Mutating a minibinder against a plastocyanin/azurin family protein

The target was a copper binding protein of the plastocyanin/azurin family, from Pseudonocardiaceae.

Target sequence: MKWSTCVVAVAAGMTLSACSGQNTAEQTSAPTTPSTPPPATSGPPSPAGSEITVTETEYRITLPQTTLTPGAYTFTARNEGNAPHDLLIKGPGVDSARTEILPGGQESRVTVTLQPGEYELWCSVGNHRANGMETTITVG

Starting binder sequence: DDLRRELERAFDDLYRNRYERNYEADYQRFMRAFSRYSYRLYRRLKERGDDRAERAFEDFRQRINEIEYYYDQRDERLFDEIRRYIDELFRRDD

All structures and outcomes here were computed, and none was measured in an experiment.

Trial 1 was Y39N/Y42T, and its predicted effect on binding was very unfavorable. Both tyrosines, on the binder's second helix, had hydrogen-bonded to the target's Glu100, and Tyr39 had also rested against target Pro103. The variant had no reliable docked position. The shorter side chains probably could not reach the glutamate, though the loss could not be assigned to either mutation. The starting design remained the incumbent.

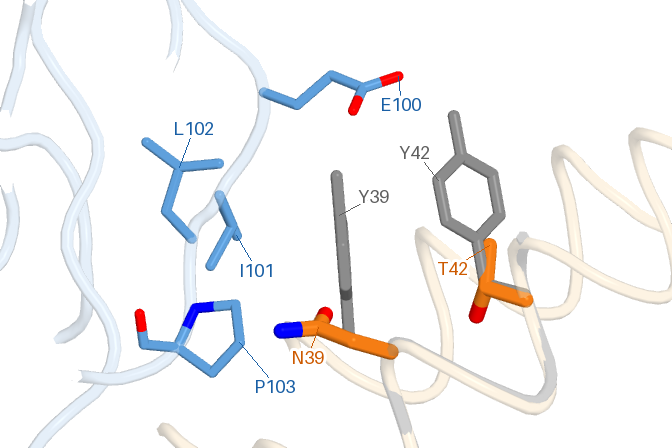
Y39N/Y42T on the earlier pose near target Glu100 and Pro103, with old side chains gray, new ones orange and target residues blue. Dashes in these pictures mark polar contacts in a single prediction; only those that persist from model to model count as bonds in the text.

For trial 2, R32I/D72V, the computed verdict was unfavorable. Binder Arg32, on the second helix, had hydrogen-bonded to the backbone of target Gly81 and lain against Asn82 and Gly104. Isoleucine, which has no polar group, touched only target Ala83. On the third helix, Val72 lost the aspartate's faint contact with target Asn127. The binder docked differently, and the pair was dropped.

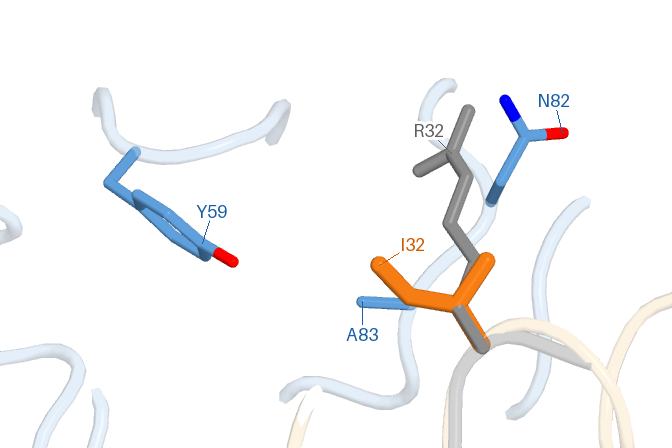
R32I in the new pose, beside target Tyr59, Asn82 and Ala83.

Trial 3 gave reason to expect that Y39K made binding much weaker. The binder could no longer be placed with confidence. Lysine might in principle have paired with target Glu100, so the result suggested that positive charge was no substitute for a ring that covered target Pro103 while presenting a hydroxyl to the glutamate. Tyr39 stayed.

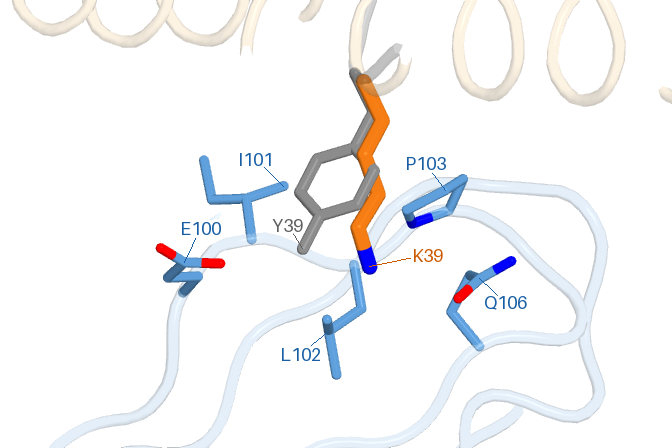
Y39K on the earlier pose, near target Glu100, Pro103 and Gln106.

I'd call K46H, trial 4, neutral for predicted binding. Binder Lys46, on the second helix, had only grazed target Glu100, and histidine made no lasting contact. In a shifted pose, binder Tyr42 lost its hydrogen bond to Glu100, while binder Arg18, Tyr19 and Tyr23 found the target's N-terminal Met1 and Trp3. These changes may have offset each other, and the incumbent stood.

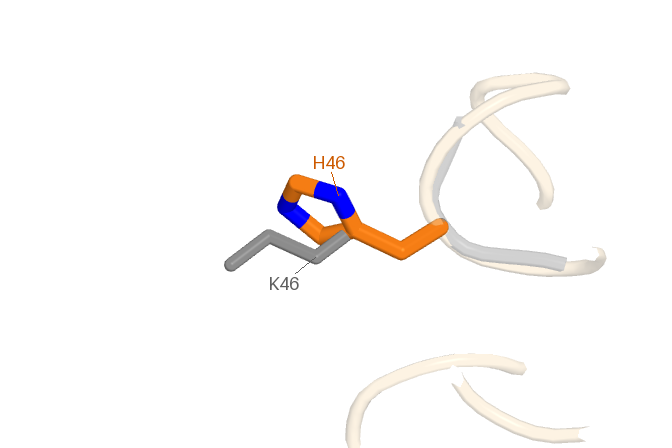
K46H in the new pose, with no target residue near enough to draw.

The thing to know about trial 5, Y42E/F60Y, is that it weakened the modelled interaction. Glu42 lost the tyrosine's contacts with target Glu100, plausibly because like charges repel. On the binder's third helix, Phe60 had touched target Pro84 and Ile101, whereas Tyr60 kept only Ile101. Binder Gln28 and Phe57 also lost their packing. Either mutation could have been responsible, and neither was kept.

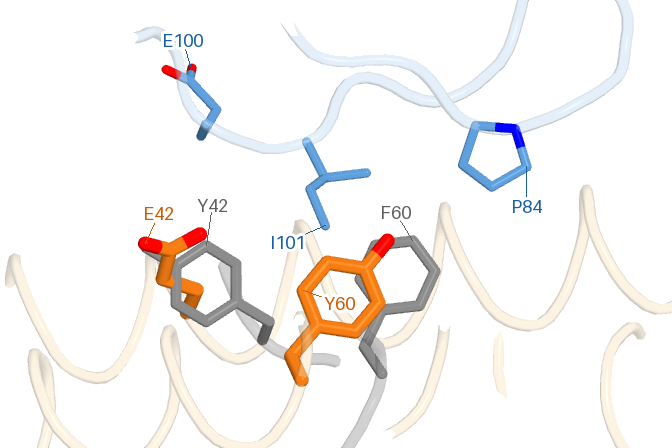
Y42E/F60Y with target Pro84, Glu100 and Ile101.

With R36Y in trial 6, predicted binding rose. Old and new side chains both lay against target Pro103 from the second helix, but a flat aromatic ring probably suited the proline better than a flexible, charged chain. The pose also shifted, giving binder Arg32 a hydrogen bond to target Asn82 and bringing binder Tyr39 against target Gln106. This variant became the incumbent.

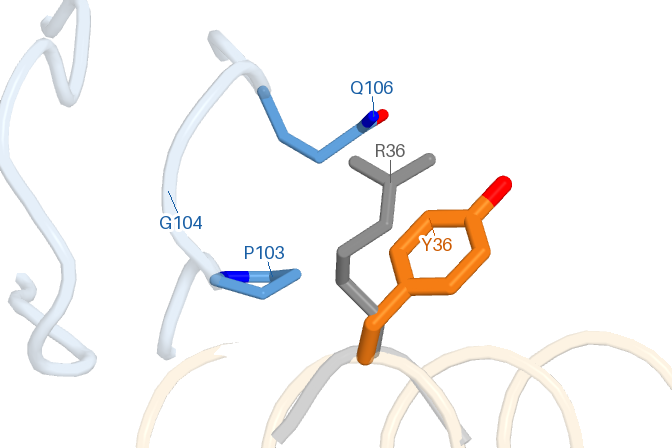
R36Y beside target Pro103, Gly104 and Gln106.

Trial 7, E24F/R61Q, had an unfavorable predicted effect. Binder position 24 made no persistent contact with either side chain. On the third helix, Gln61 kept the arginine's contact with target Ile101 and removed a positive charge near target Arg98, which might have been expected to help. As the pose moved, binder Arg32 gained a hydrogen bond to the backbone of target Gly104, and binder Tyr39 left target Gln106. The contacts did not clearly explain the decline, and the pair was discarded.

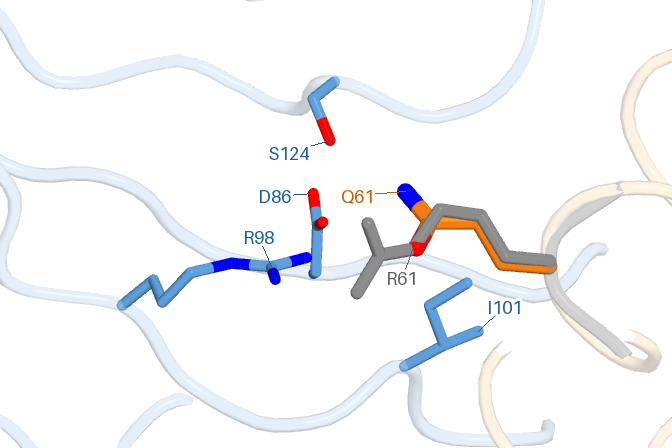
R61Q in the new pose, with target Asp86, Arg98, Ile101 and Ser124.

In trial 8, R32N/Y39E, the computed verdict was strongly unfavorable. No dependable pose remained. Asparagine was probably too short to reproduce the arginine's bonds to target Gly81 and Asn82, while Glu39 replaced the ring on target Pro103 with an acid near target Glu100. Both were plausible causes, and the incumbent was unchanged.

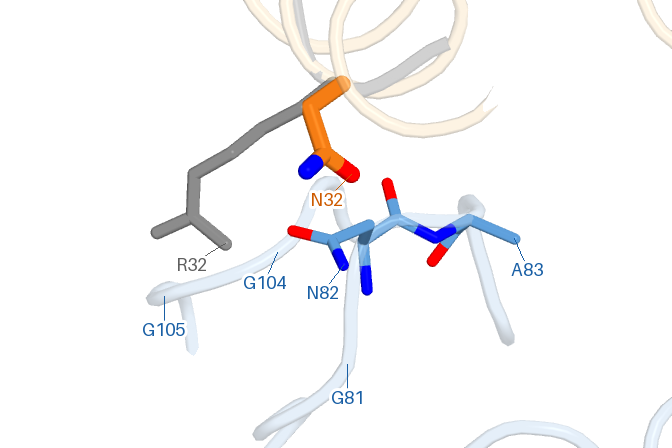
R32N on the earlier pose, near target Gly81, Asn82 and Gly104.

Trial 9 gave reason to expect weaker binding from F60D. Binder Phe60 had packed against target Ile101, which aspartate hardly reached. A small, charged group was presumably a poor partner for that hydrophobic side chain. In the shifted pose, binder Ile64 picked up Ile101, but binder Arg32 lost its bond to target Gly81. Phe60 was retained.

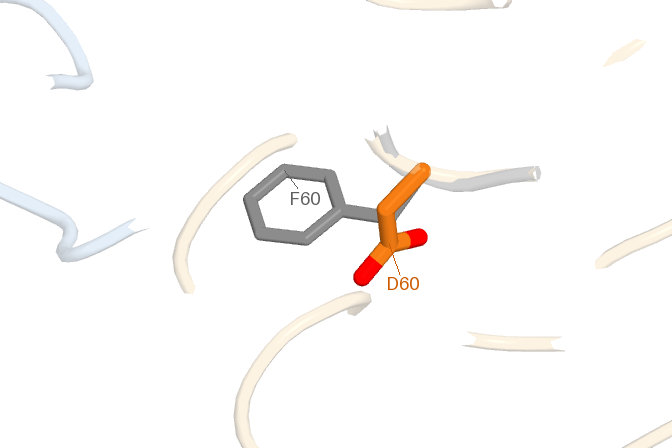
F60D in the new pose, where no target residue lies close enough to be shown.

I'd call trial 10, R43H/E68D, about even in predicted binding. On the second helix, His43 replaced the arginine's salt bridge to target Glu100 with a hydrogen bond. On the third, Asp68 preserved the glutamate's hydrogen bond to target His128, touched Gly126 and bonded to the backbone of Asn127. The pose shifted and binder Phe57 left target Ile101. Keeping both polar partners may explain why the pair was tolerated, but it was not adopted.

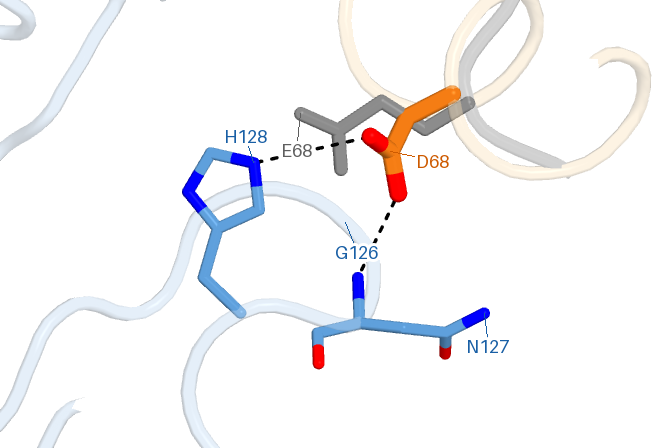
E68D in the new pose, against target Gly126, Asn127 and His128.

The point about R32S, trial 11, is that it greatly weakened the modelled interaction. Serine merely brushed target Asn82, where arginine had hydrogen-bonded to both Gly81 and Asn82 and lain against Gly104. Binder Gln28 also slipped off Asn82. This single mutation suggested that the target loop called for arginine's reach and hydrogen-bond donors, and Arg32 stayed.

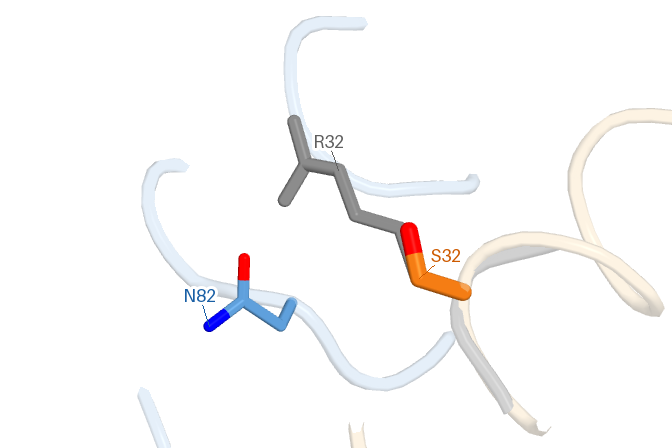
R32S in the new pose, beside target Asn82.

Given I64L/D72N in trial 12, predicted binding dropped sharply. On the third helix, Ile64 had touched target Pro84, and leucine reached Ile101 and Val125 as well. Asn72 lost the aspartate's marginal contact with target Asn127. These contacts did not account for so large a fall, a reminder that touching more residues need not mean fitting better. Both mutations were discarded.

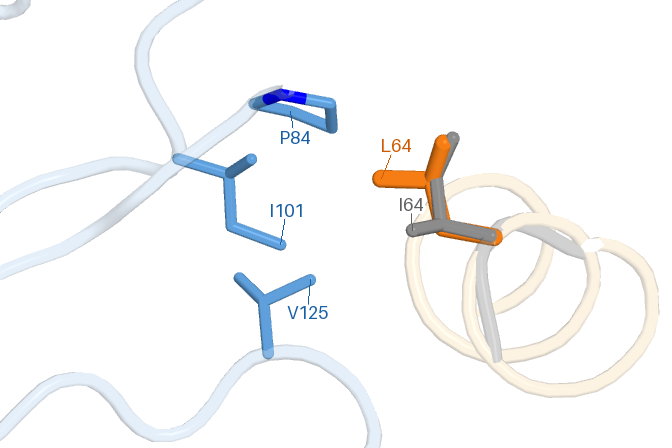
I64L in the new pose, among target Pro84, Ile101 and Val125.

Trial 13 was E68L, and its predicted effect was very unfavorable. Binder Glu68 had lain against target His128 and hydrogen-bonded to it. Leucine offered bulk but no hydrogen-bonding group, and the complex lost any well-defined arrangement. The polar bond seemed to be what mattered, and the incumbent held.

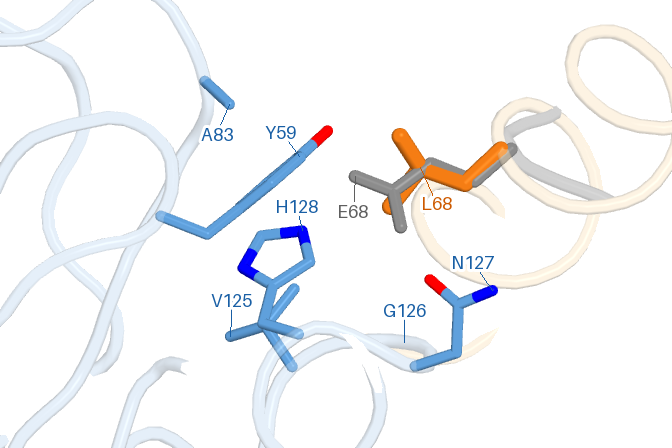
E68L on the earlier pose, near target Val125, Gly126, Asn127 and His128.

For E68K, trial 14, the computed verdict was strongly unfavorable. The binder again found no trustworthy pose. Lysine is polar, but its amine donates hydrogen bonds where a carboxylate accepts them. Since aspartate had been tolerated in trial 10, target His128 appeared to want an acidic partner, and Glu68 was kept.

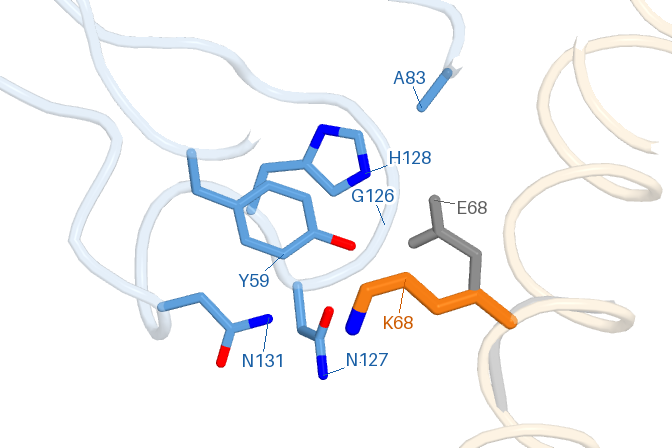
E68K on the earlier pose, near target Asn127, His128 and Asn131.

Trial 15 gave reason to expect that D72T weakened binding. Binder Asp72 had only just reached target Asn127, and threonine made no stable contact in a shifted pose. So faint a contact hardly explained the result, although the lost negative charge may have mattered. The mutation was dropped.

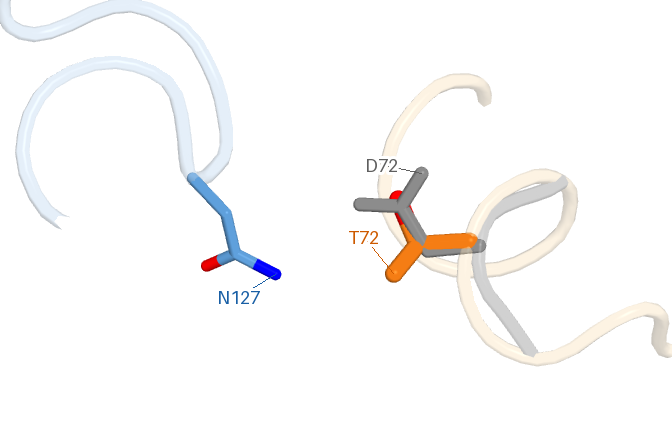
D72T in the new pose, near target Asn127.

I'd call trial 16, R63Q/D72E, a winner for predicted binding. Binder position 63, on the third helix, had no regular target contact before or after. Glu72, one methylene longer than aspartate, turned the glancing contact with target Asn127 into a hydrogen bond. That was the likelier source of the gain, but the mutations were not tested separately. Both entered the incumbent.

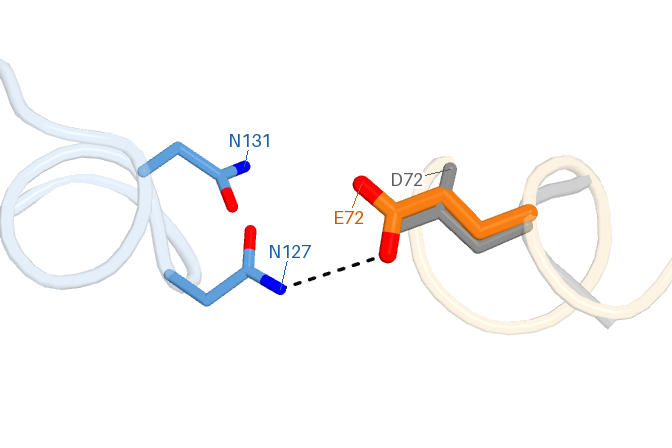
D72E in the new pose, with target Asn127 and Asn131.

What to know about trial 17, R21S/M31L, is that it left the modelled interaction about as strong as before. Ser21, in a binder loop, gave up the arginine's slight contact with target Met1. On the second helix, Met31 had skimmed target Asn82 and Pro84, while leucine settled against Ala83. Binder Phe60 gained target Pro84, and binder Tyr23 lost target Trp3. These small exchanges apparently balanced, and neither mutation was carried forward.

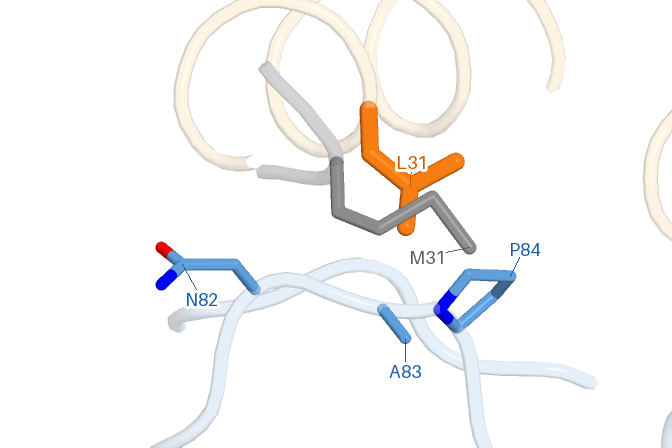
M31L beside target Asn82, Ala83 and Pro84.

With F57Y in trial 18, predicted binding rose. Binder Phe57, on the third helix, had packed against target Ile101. Tyrosine kept that contact, added Glu100 and hydrogen-bonded to the Ile101 backbone, so its hydroxyl probably supplied a polar anchor without sacrificing the ring. In the adjusted pose, binder Tyr42 regained its bond to Glu100 and binder Tyr39 reached target Leu102, although backbone bonds from binder Arg74 and Glu76 to target Ser4 were lost. The variant became the incumbent.

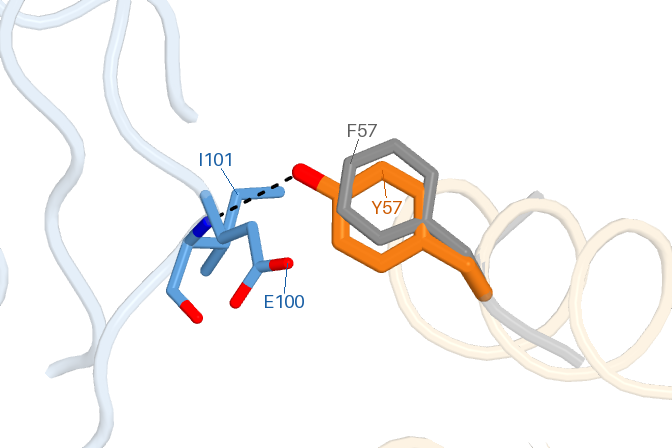
F57Y in the new pose, with target Glu100 and Ile101.

The best design overall thus carried R36Y/F57Y/R63Q/D72E. Its interface was modelled with confidence, and its predicted binding was far better than that of the start.

Final binder sequence: DDLRRELERAFDDLYRNRYERNYEADYQRFMRAFSYYSYRLYRRLKERGDDRAERAYEDFRQQINEIEYYYEQRDERLFDEIRRYIDELFRRDD

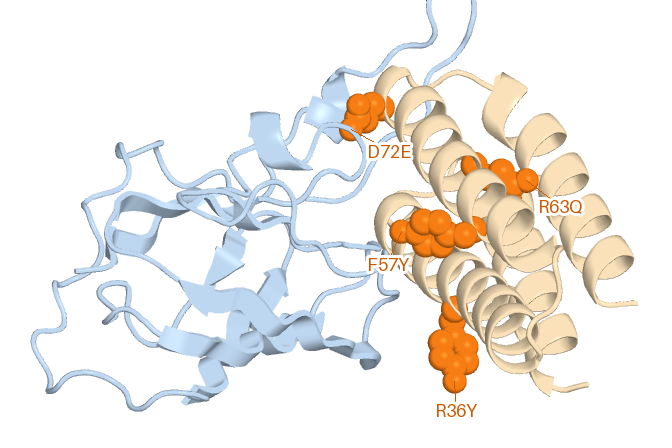
The final complex, with the target pale blue, the binder pale orange and the side chains that differ from the start as orange spheres.

The predictions favored aromatic residues along the target's stretch from Glu100 to Pro103: binder Tyr36 and Tyr39 on Pro103, and Tyr57 and Phe60 on Ile101. Target Glu100 was met by the hydroxyls of binder Tyr39 and Tyr42 and the positive charges of Arg43 and Lys46, although variants with histidine at 43 or 46 were tolerated. The target loop at Gly81 and Asn82 favored the long, hydrogen-donating binder Arg32. Target His128 favored an acid at binder position 68, and target Asn127 probably favored the reach of glutamate at 72.

The predictions argued against serine at binder position 32, lysine at 39, aspartate at 60, leucine or lysine at 68, and threonine at 72. More tentatively, since the evidence came from paired mutations, they discouraged acids facing target Glu100 and replacing binder Ile64, which rested on target Pro84.